User: The target is a peptide maturation system acyl carrier-related protein from Clostridium.

Target sequence: MKSSIINNIFIRRTGIDFQKNIQLQNVSLLGEQIGIKPRDLVLILFDIEKEMGISVSADYINVGKFNTYENILKCIDE

Starting nanobody, numbered sequentially like the target: QVQLVESGGGLVQAGGSLTLSCVASGRISSNNYVGWFRQAPGKEREFVAAINLSDGSTNYADSVKGRFTISRDDAKNTVYLQMNSLKPEETAVYYCAAYGLLRSRTGPPLYAYWGQGTQVTVSS

This is the structural model for those sequences.
Amino acid sequence: MKSSIINNIFIRRTGIDFQKNIQLQNVSLLGEQIGIKPRDLVLILFDIEKEMGISVSADYINVGKFNTYENILKCIDE
Amino acid sequence: QVQLVESGGGLVQAGGSLTLSCVASGRISSNNYVGWFRQAPGKEREFVAAINLSDGSTNYADSVKGRFTISRDDAKNTVYLQMNSLKPEETAVYYCAAYGLLRSRTGPPLYAYWGQGTQVTVSS
Repeated sequence: MKSSIINNIFIRRTGIDFQKNIQLQNVSLLGEQIGIKPRDLVLILFDIEKEMGISVSADYINVGKFNTYENILKCIDE
Repeated sequence: QVQLVESGGGLVQAGGSLTLSCVASGRISSNNYVGWFRQAPGKEREFVAAINLSDGSTNYADSVKGRFTISRDDAKNTVYLQMNSLKPEETAVYYCAAYGLLRSRTGPPLYAYWGQGTQVTVSS
């Protein structure tokens, strides 16, 4: 399922299981609470595109939809 | 829209040096990072080095600190990666990426553009 693939990518890249930490799903990934770096989020985006065989729209990225786990899931589900 | 083209890859003996170039064919915002990533066969893509275009600060993966140097030439719209004392385990396709945070009232957005990659092969 799409959500399982994305959750596994986040575990590998961040060490955080967002399905077990629901309170973090709408928290800013780059903010101090989670604190991943832009390079990590770039790699997460790359993994998502590669493992799911999709191209994430530049319009979504440019309007800031890659800022939380929840928003990334919404962006992929369209 | 930004297009990135890497060059400078090739075959080199262990202990040797190479310089990679990343030429942008569009405008890269001064708010951006330009970074080098690499992917060896059967491994995940990993971070190597980045330069923050706003302040010129650099960051390196621990495995390359002291051996690799990232730099830029703004007039040529080019970022370089000088790689010294190369090891066989650094054999990989090296990718240039331009990525950054757009200012947003709801949190920083991310964007990324990738190059097509250049092969570096380090023989033992």

The structures and binding outcomes here all come from computer predictions, not laboratory measurements.

Is this binder predicted to improve with L102W?

Model: It appears not; modelled binding worsens. Leu102, in the binder's CDR3 loop, only grazes the target's Asn62, and tryptophan finds no stable partner. Elsewhere, the target's Val42 gains contact with binder Phe37 but loses Ala112, suggesting that the bulky ring disturbs how the loop sits.

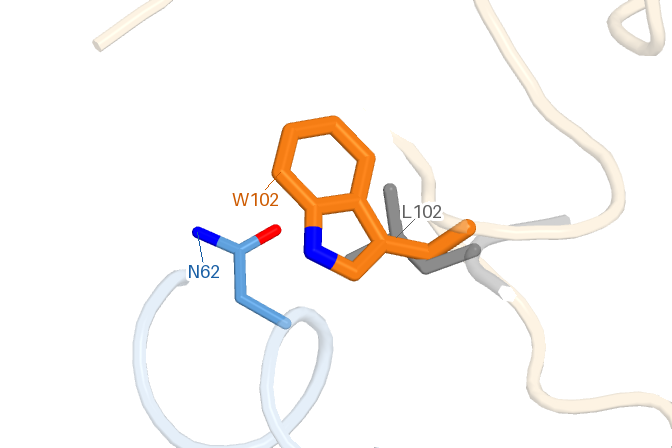
L102W near Asn62, with the old side chain gray, the new one orange and target residues blue. In every panel, a dashed line is a polar contact in that particular model; the text goes by what most predictions agree on, which may be fewer bonds.

User: What is the predicted net effect on binding of L101V?

Model: No net effect, so Leu101 stays. This CDR3 residue rests against the target's Leu30 and Pro38, and valine keeps both contacts. A shorter hydrophobic side chain seems sufficient for this nonpolar patch.

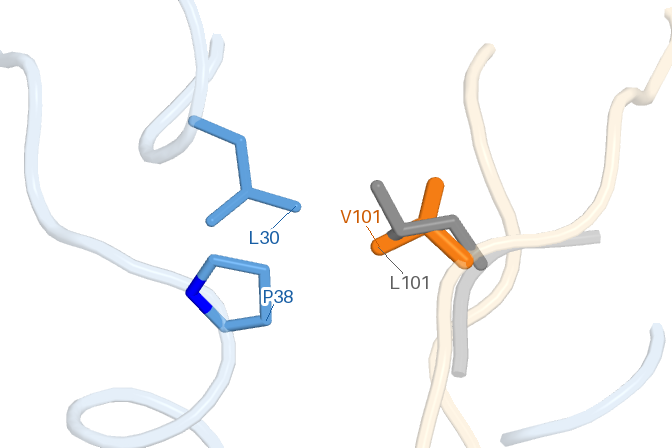
L101V with the target's Leu30 and Pro38.

User: Does P108L compromise predicted binding relative to the working design?

Model: Yes, it does. Pro108 in CDR3 lightly brushes the target's Leu30 and Asn67. Leucine makes fuller contact with Leu30, but the target's Val42 again trades binder Ala112 for Phe37. A local hydrophobic gain may not be worth rearranging the rest of the loop.

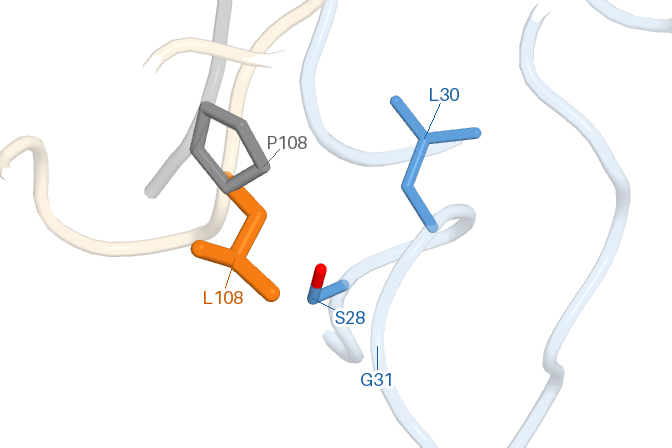
P108L with the target's Ser28, Leu30 and Gly31.

User: In which direction would P108K shift affinity?

Model: Downward; predicted affinity drops. Lysine only skims the target's Leu30 and finds no charged partner. Binder Leu110 picks up Leu30, but Tyr33 loses the target's Pro38 and Ala112 loses Val42. As with leucine, the cost may lie in contacts lost elsewhere.

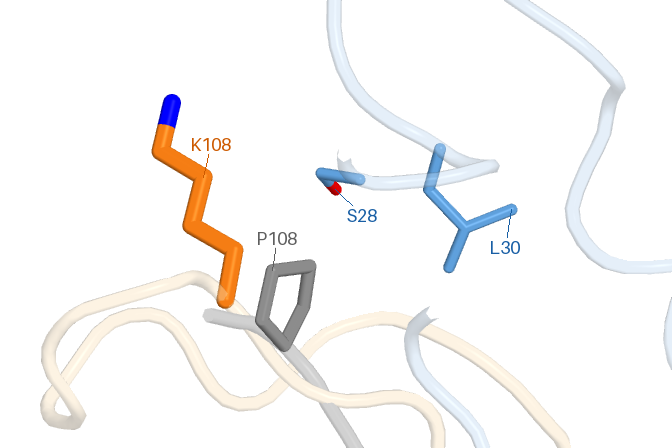
P108K with the target's Ser28 and Leu30.

User: Would you expect L101I to help the binder engage the target?

Model: No, predicted engagement is about the same, and the change is not kept. Isoleucine meets the target's Leu30 and Pro38 just as leucine and valine do, so the exact branching of the side chain seems unimportant.

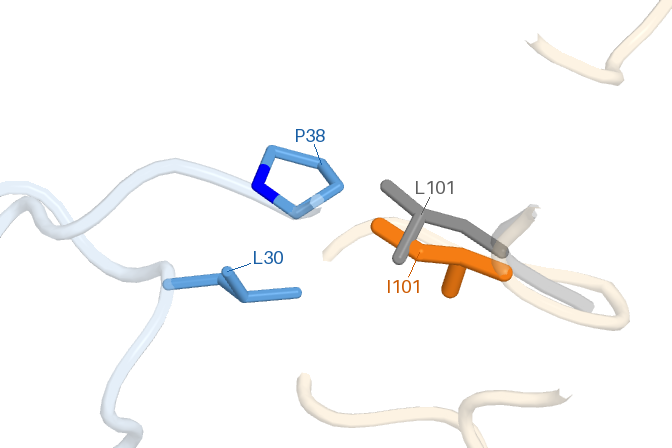
L101I with the target's Leu30 and Pro38.

User: How would you classify L102G with P109S: enhancing, neutral or detrimental?

Model: Strongly detrimental to predicted affinity. In the working design, Leu102 grazes the target's Asn62 and Pro109 lies against its Gly64. The variant cannot be placed reliably on the target. Adding glycine and removing proline could both loosen CDR3, but this pair does not separate their effects.

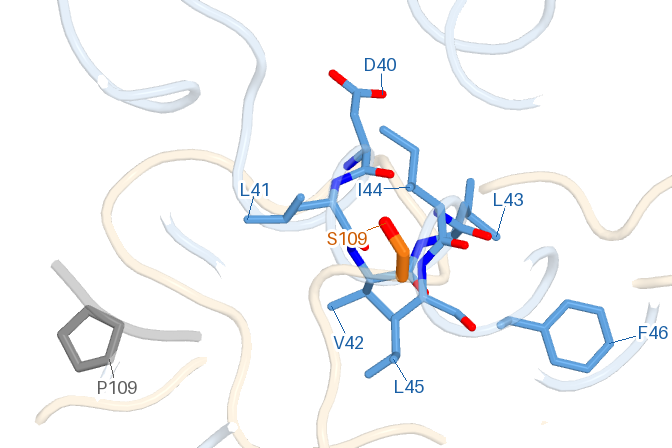
P109S, with the variant laid onto the earlier pose, and target residues Asp40 through Phe46.

User: Is the binder improved by Y99M with L102P?

Model: It appears not; predicted binding is far worse, with no dependable binding arrangement. Tyr99 in CDR3 spans the target's Pro38, Arg39 and Val42. Methionine lacks that broad ring, while proline at the peripheral position 102 constrains the backbone. Either could be responsible.

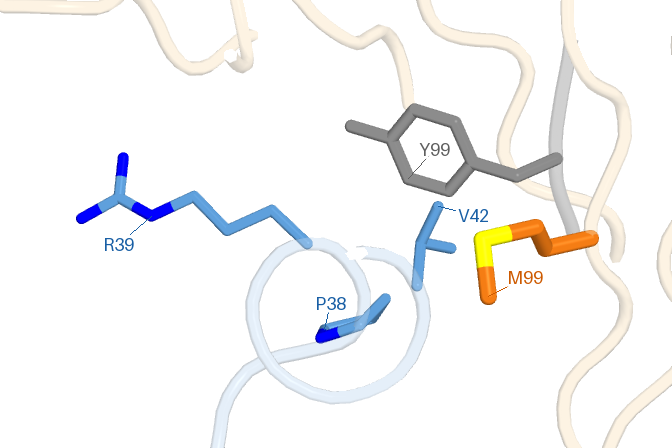
Y99M with the target's Pro38, Arg39 and Val42.

User: What is the net effect of Y99L with L110R?

Model: A large net loss in predicted binding, and the pose becomes uncertain. Besides removing the Tyr99 ring, this variant puts a charge where CDR3's Leu110 sits against the target's nonpolar Pro38, Leu41 and Val42. Both are plausible costs, and neither is isolated.

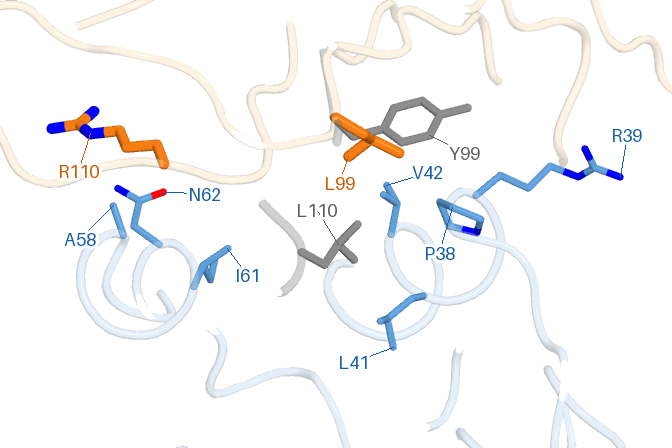
Y99L and L110R, laid onto the earlier pose, with target residues including Pro38, Arg39, Leu41 and Val42.

User: Does L101F with Y111Q compromise binding?

Model: Yes, predicted binding is weaker, and no trustworthy pose emerges. Phenylalanine may be too large for the spot by the target's Leu30 and Pro38 that accepts smaller aliphatic residues. Alternatively, glutamine may poorly replace CDR3's Tyr111, which lightly touches the target's Ile61 and Asn62.

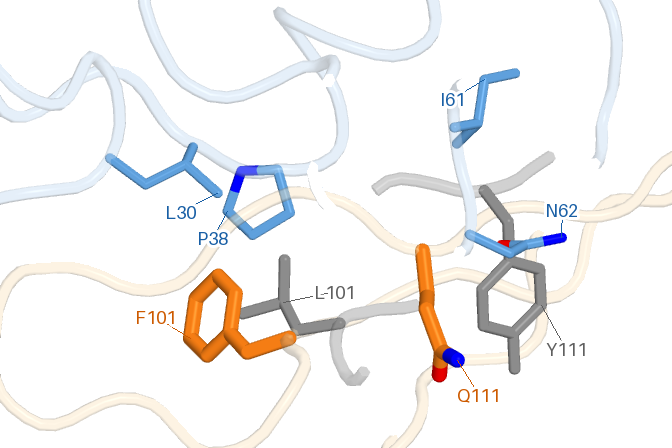
L101F and Y111Q with the target's Leu30, Pro38, Ile61 and Asn62.

User: Which way would P109S alone shift affinity?

Model: Sharply downward in the prediction, again without a reliable pose. Replacing Pro109 is therefore damaging even with Leu102 intact. Its contact with the target's Gly64 is modest, so the proline's main role may be to hold CDR3 in shape.

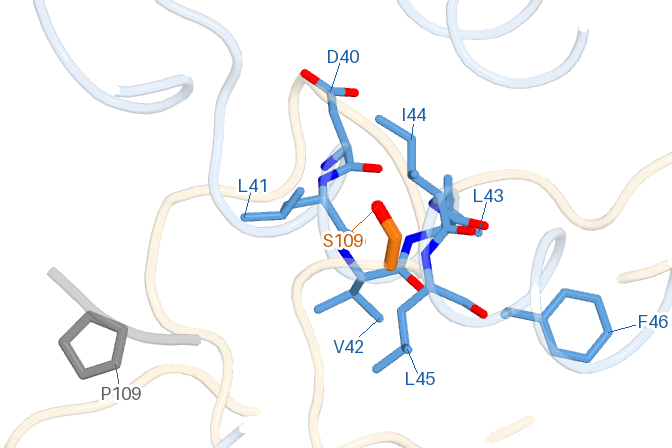
P109S, laid onto the earlier pose, with target residues Asp40 through Phe46.

User: Would you expect Y33L to help engagement?

Model: No, it is predicted to hinder engagement severely. Tyr33 in CDR1 lies against the target's Pro38, whereas the leucine variant has no convincing placement. Aromatic rings stack well on proline, and hydrophobicity alone seems a poor substitute, though the lost hydroxyl could also matter.

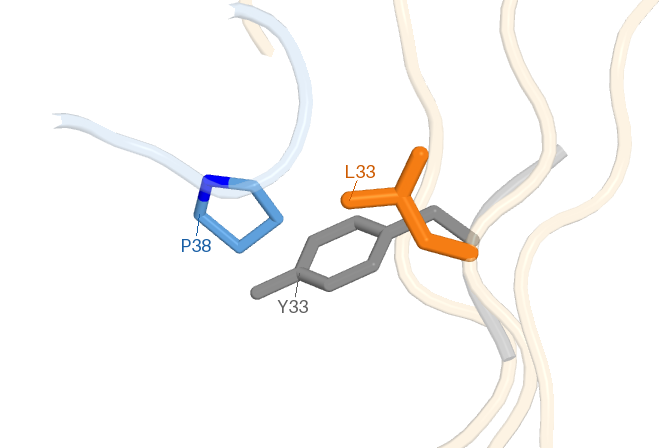
Y33L, laid onto the earlier pose, with the target's Pro38.

User: Is L102V enhancing, neutral or detrimental?

Model: Detrimental, according to the prediction. Valine loses leucine's faint touch on the target's Asn62. Binder Leu101 lets go of the target's Leu30, and Ala112 gives up Val42. Phe37 gains Val42 and Glu44 moves away from the target's like-charged Glu51, but these apparently do not compensate. With both larger and smaller replacements faring worse, Leu102 may be supporting the loop's shape.

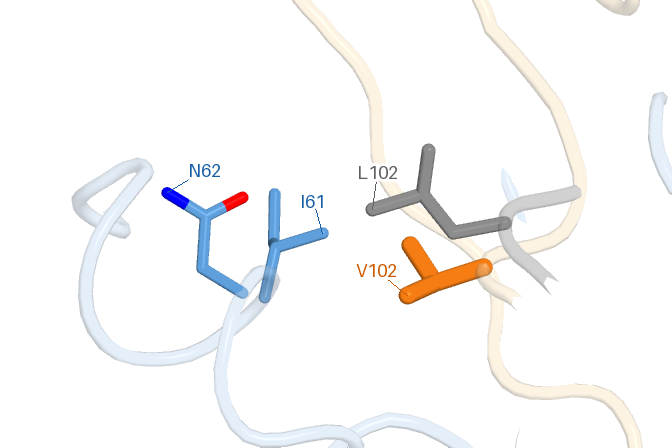
L102V with the target's Ile61 and Asn62.

User: Is the binder improved by L110T with Y111H?

Model: It appears so; predicted binding improves, and this becomes the working design. Threonine leaves the target's Pro38, Leu41 and Val42, where Leu110 sat, and lightly touches Ile61 and Asn62. Histidine grazes the target's Ile61, while Tyr111 grazed Asn62 too. Binder Pro109 now reaches the target's Leu41, although Leu101 loses Leu30. Neither new side chain makes much contact, so the gain may come from CDR3 settling differently.

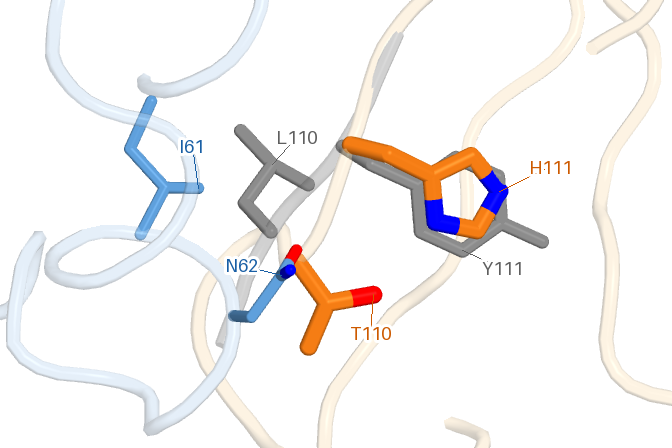
L110T and Y111H with the target's Ile61 and Asn62, the old binder laid onto the new pose.

User: What is the net effect of T110L, keeping His111?

Model: A large net loss in modelled binding, so Thr110 stays. Leucine presses more fully against the target's Ile61, but the pose shifts. Binder Pro108 loses the contact it has with the target's Gly64 in the working design, and Pro109 loses Leu41. Alongside His111, threonine thus matters, perhaps because its small size lets its neighbours seat properly.

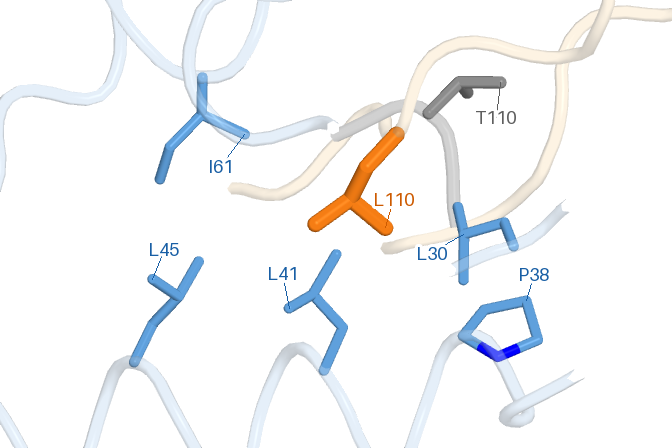
T110L with target residues including Leu41 and Ile61, the old binder laid onto the new pose.

User: Does P108N compromise binding relative to the working design?

Model: No, it is a predicted improvement and is carried forward. Asparagine rests against the target's Gly64 just as proline does, so that contact does not explain the gain. A compact polar residue with more backbone freedom may suit this turn. Leucine and lysine were tried before the changes at 110 and 111, so they are not directly comparable.

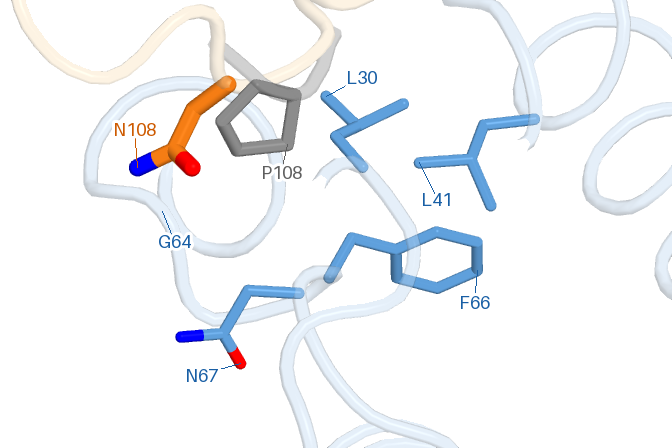
P108N with the target's Leu30, Leu41, Gly64, Phe66 and Asn67.

User: In which direction would Y33F with T110N shift affinity?

Model: Steeply downward in the prediction, with no well-defined pose. Phenylalanine keeps the ring that meets the target's Pro38 but lacks the hydroxyl. Asparagine replaces threonine's branched side chain with a longer amide near the target's Ile61 and Asn62. Both look conservative, and the loss cannot be assigned to either alone.

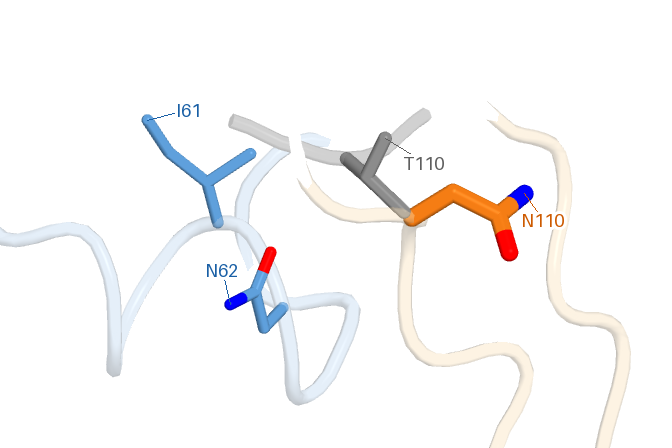
T110N, laid onto the earlier pose, with the target's Ile61 and Asn62.

User: Which design comes out best overall?

Model: The one carrying P108N, L110T and Y111H. It is predicted to bind far better than the starting nanobody, with moderate confidence in the modelled interface.

Its sequence is: QVQLVESGGGLVQAGGSLTLSCVASGRISSNNYVGWFRQAPGKEREFVAAINLSDGSTNYADSVKGRFTISRDDAKNTVYLQMNSLKPEETAVYYCAAYGLLRSRTGNPTHAYWGQGTQVTVSS

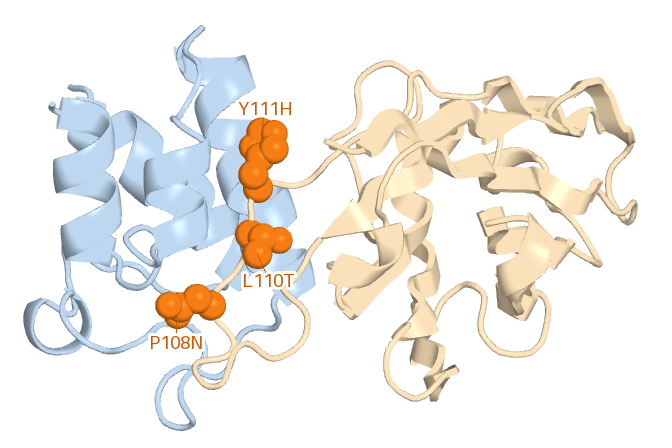
The final complex, with the target pale blue, the binder pale orange and side chains that differ from the start as orange spheres.

User: What does this target want from a binder?

Model: The predictions favor aromatic and nonpolar cover for the target helix running from Pro38 to Phe46. Binder Tyr33 and Tyr99 meet Pro38, and Tyr99, Ala112 and Trp114 meet Val42. Framework residues Phe37 and Phe47 lie against the target's Arg39, which also hydrogen-bonds to Asn59 in CDR2. Binder Glu44 forms a salt bridge with the target's Arg12, despite nearby acidic Asp47 and Glu51, while binder Arg45 contacts Leu43 and Phe46 and makes a backbone hydrogen bond to Arg13. Of these binder positions, only the two tyrosines were varied.

In CDR3, the predictions favor a compact asparagine at 108 against the target's Gly64, proline at 109 against Leu41 and Phe66, and a small threonine at 110. Beside them, His111 lies on the target's Ala58 and Ile61 and makes a backbone hydrogen bond to Asn62, though its own contribution is never isolated. Position 101 accepts leucine, valine or isoleucine in the starting design, while 102 does best as leucine.

The predictions argue against replacing Pro109 or Tyr33, putting leucine or lysine at 108 in the starting loop, or pairing Leu110 with His111. Tyr99 is safest kept, although it was only changed alongside other residues. Fuller hydrophobic contact at one position is not favored when it pulls neighbouring residues off the target.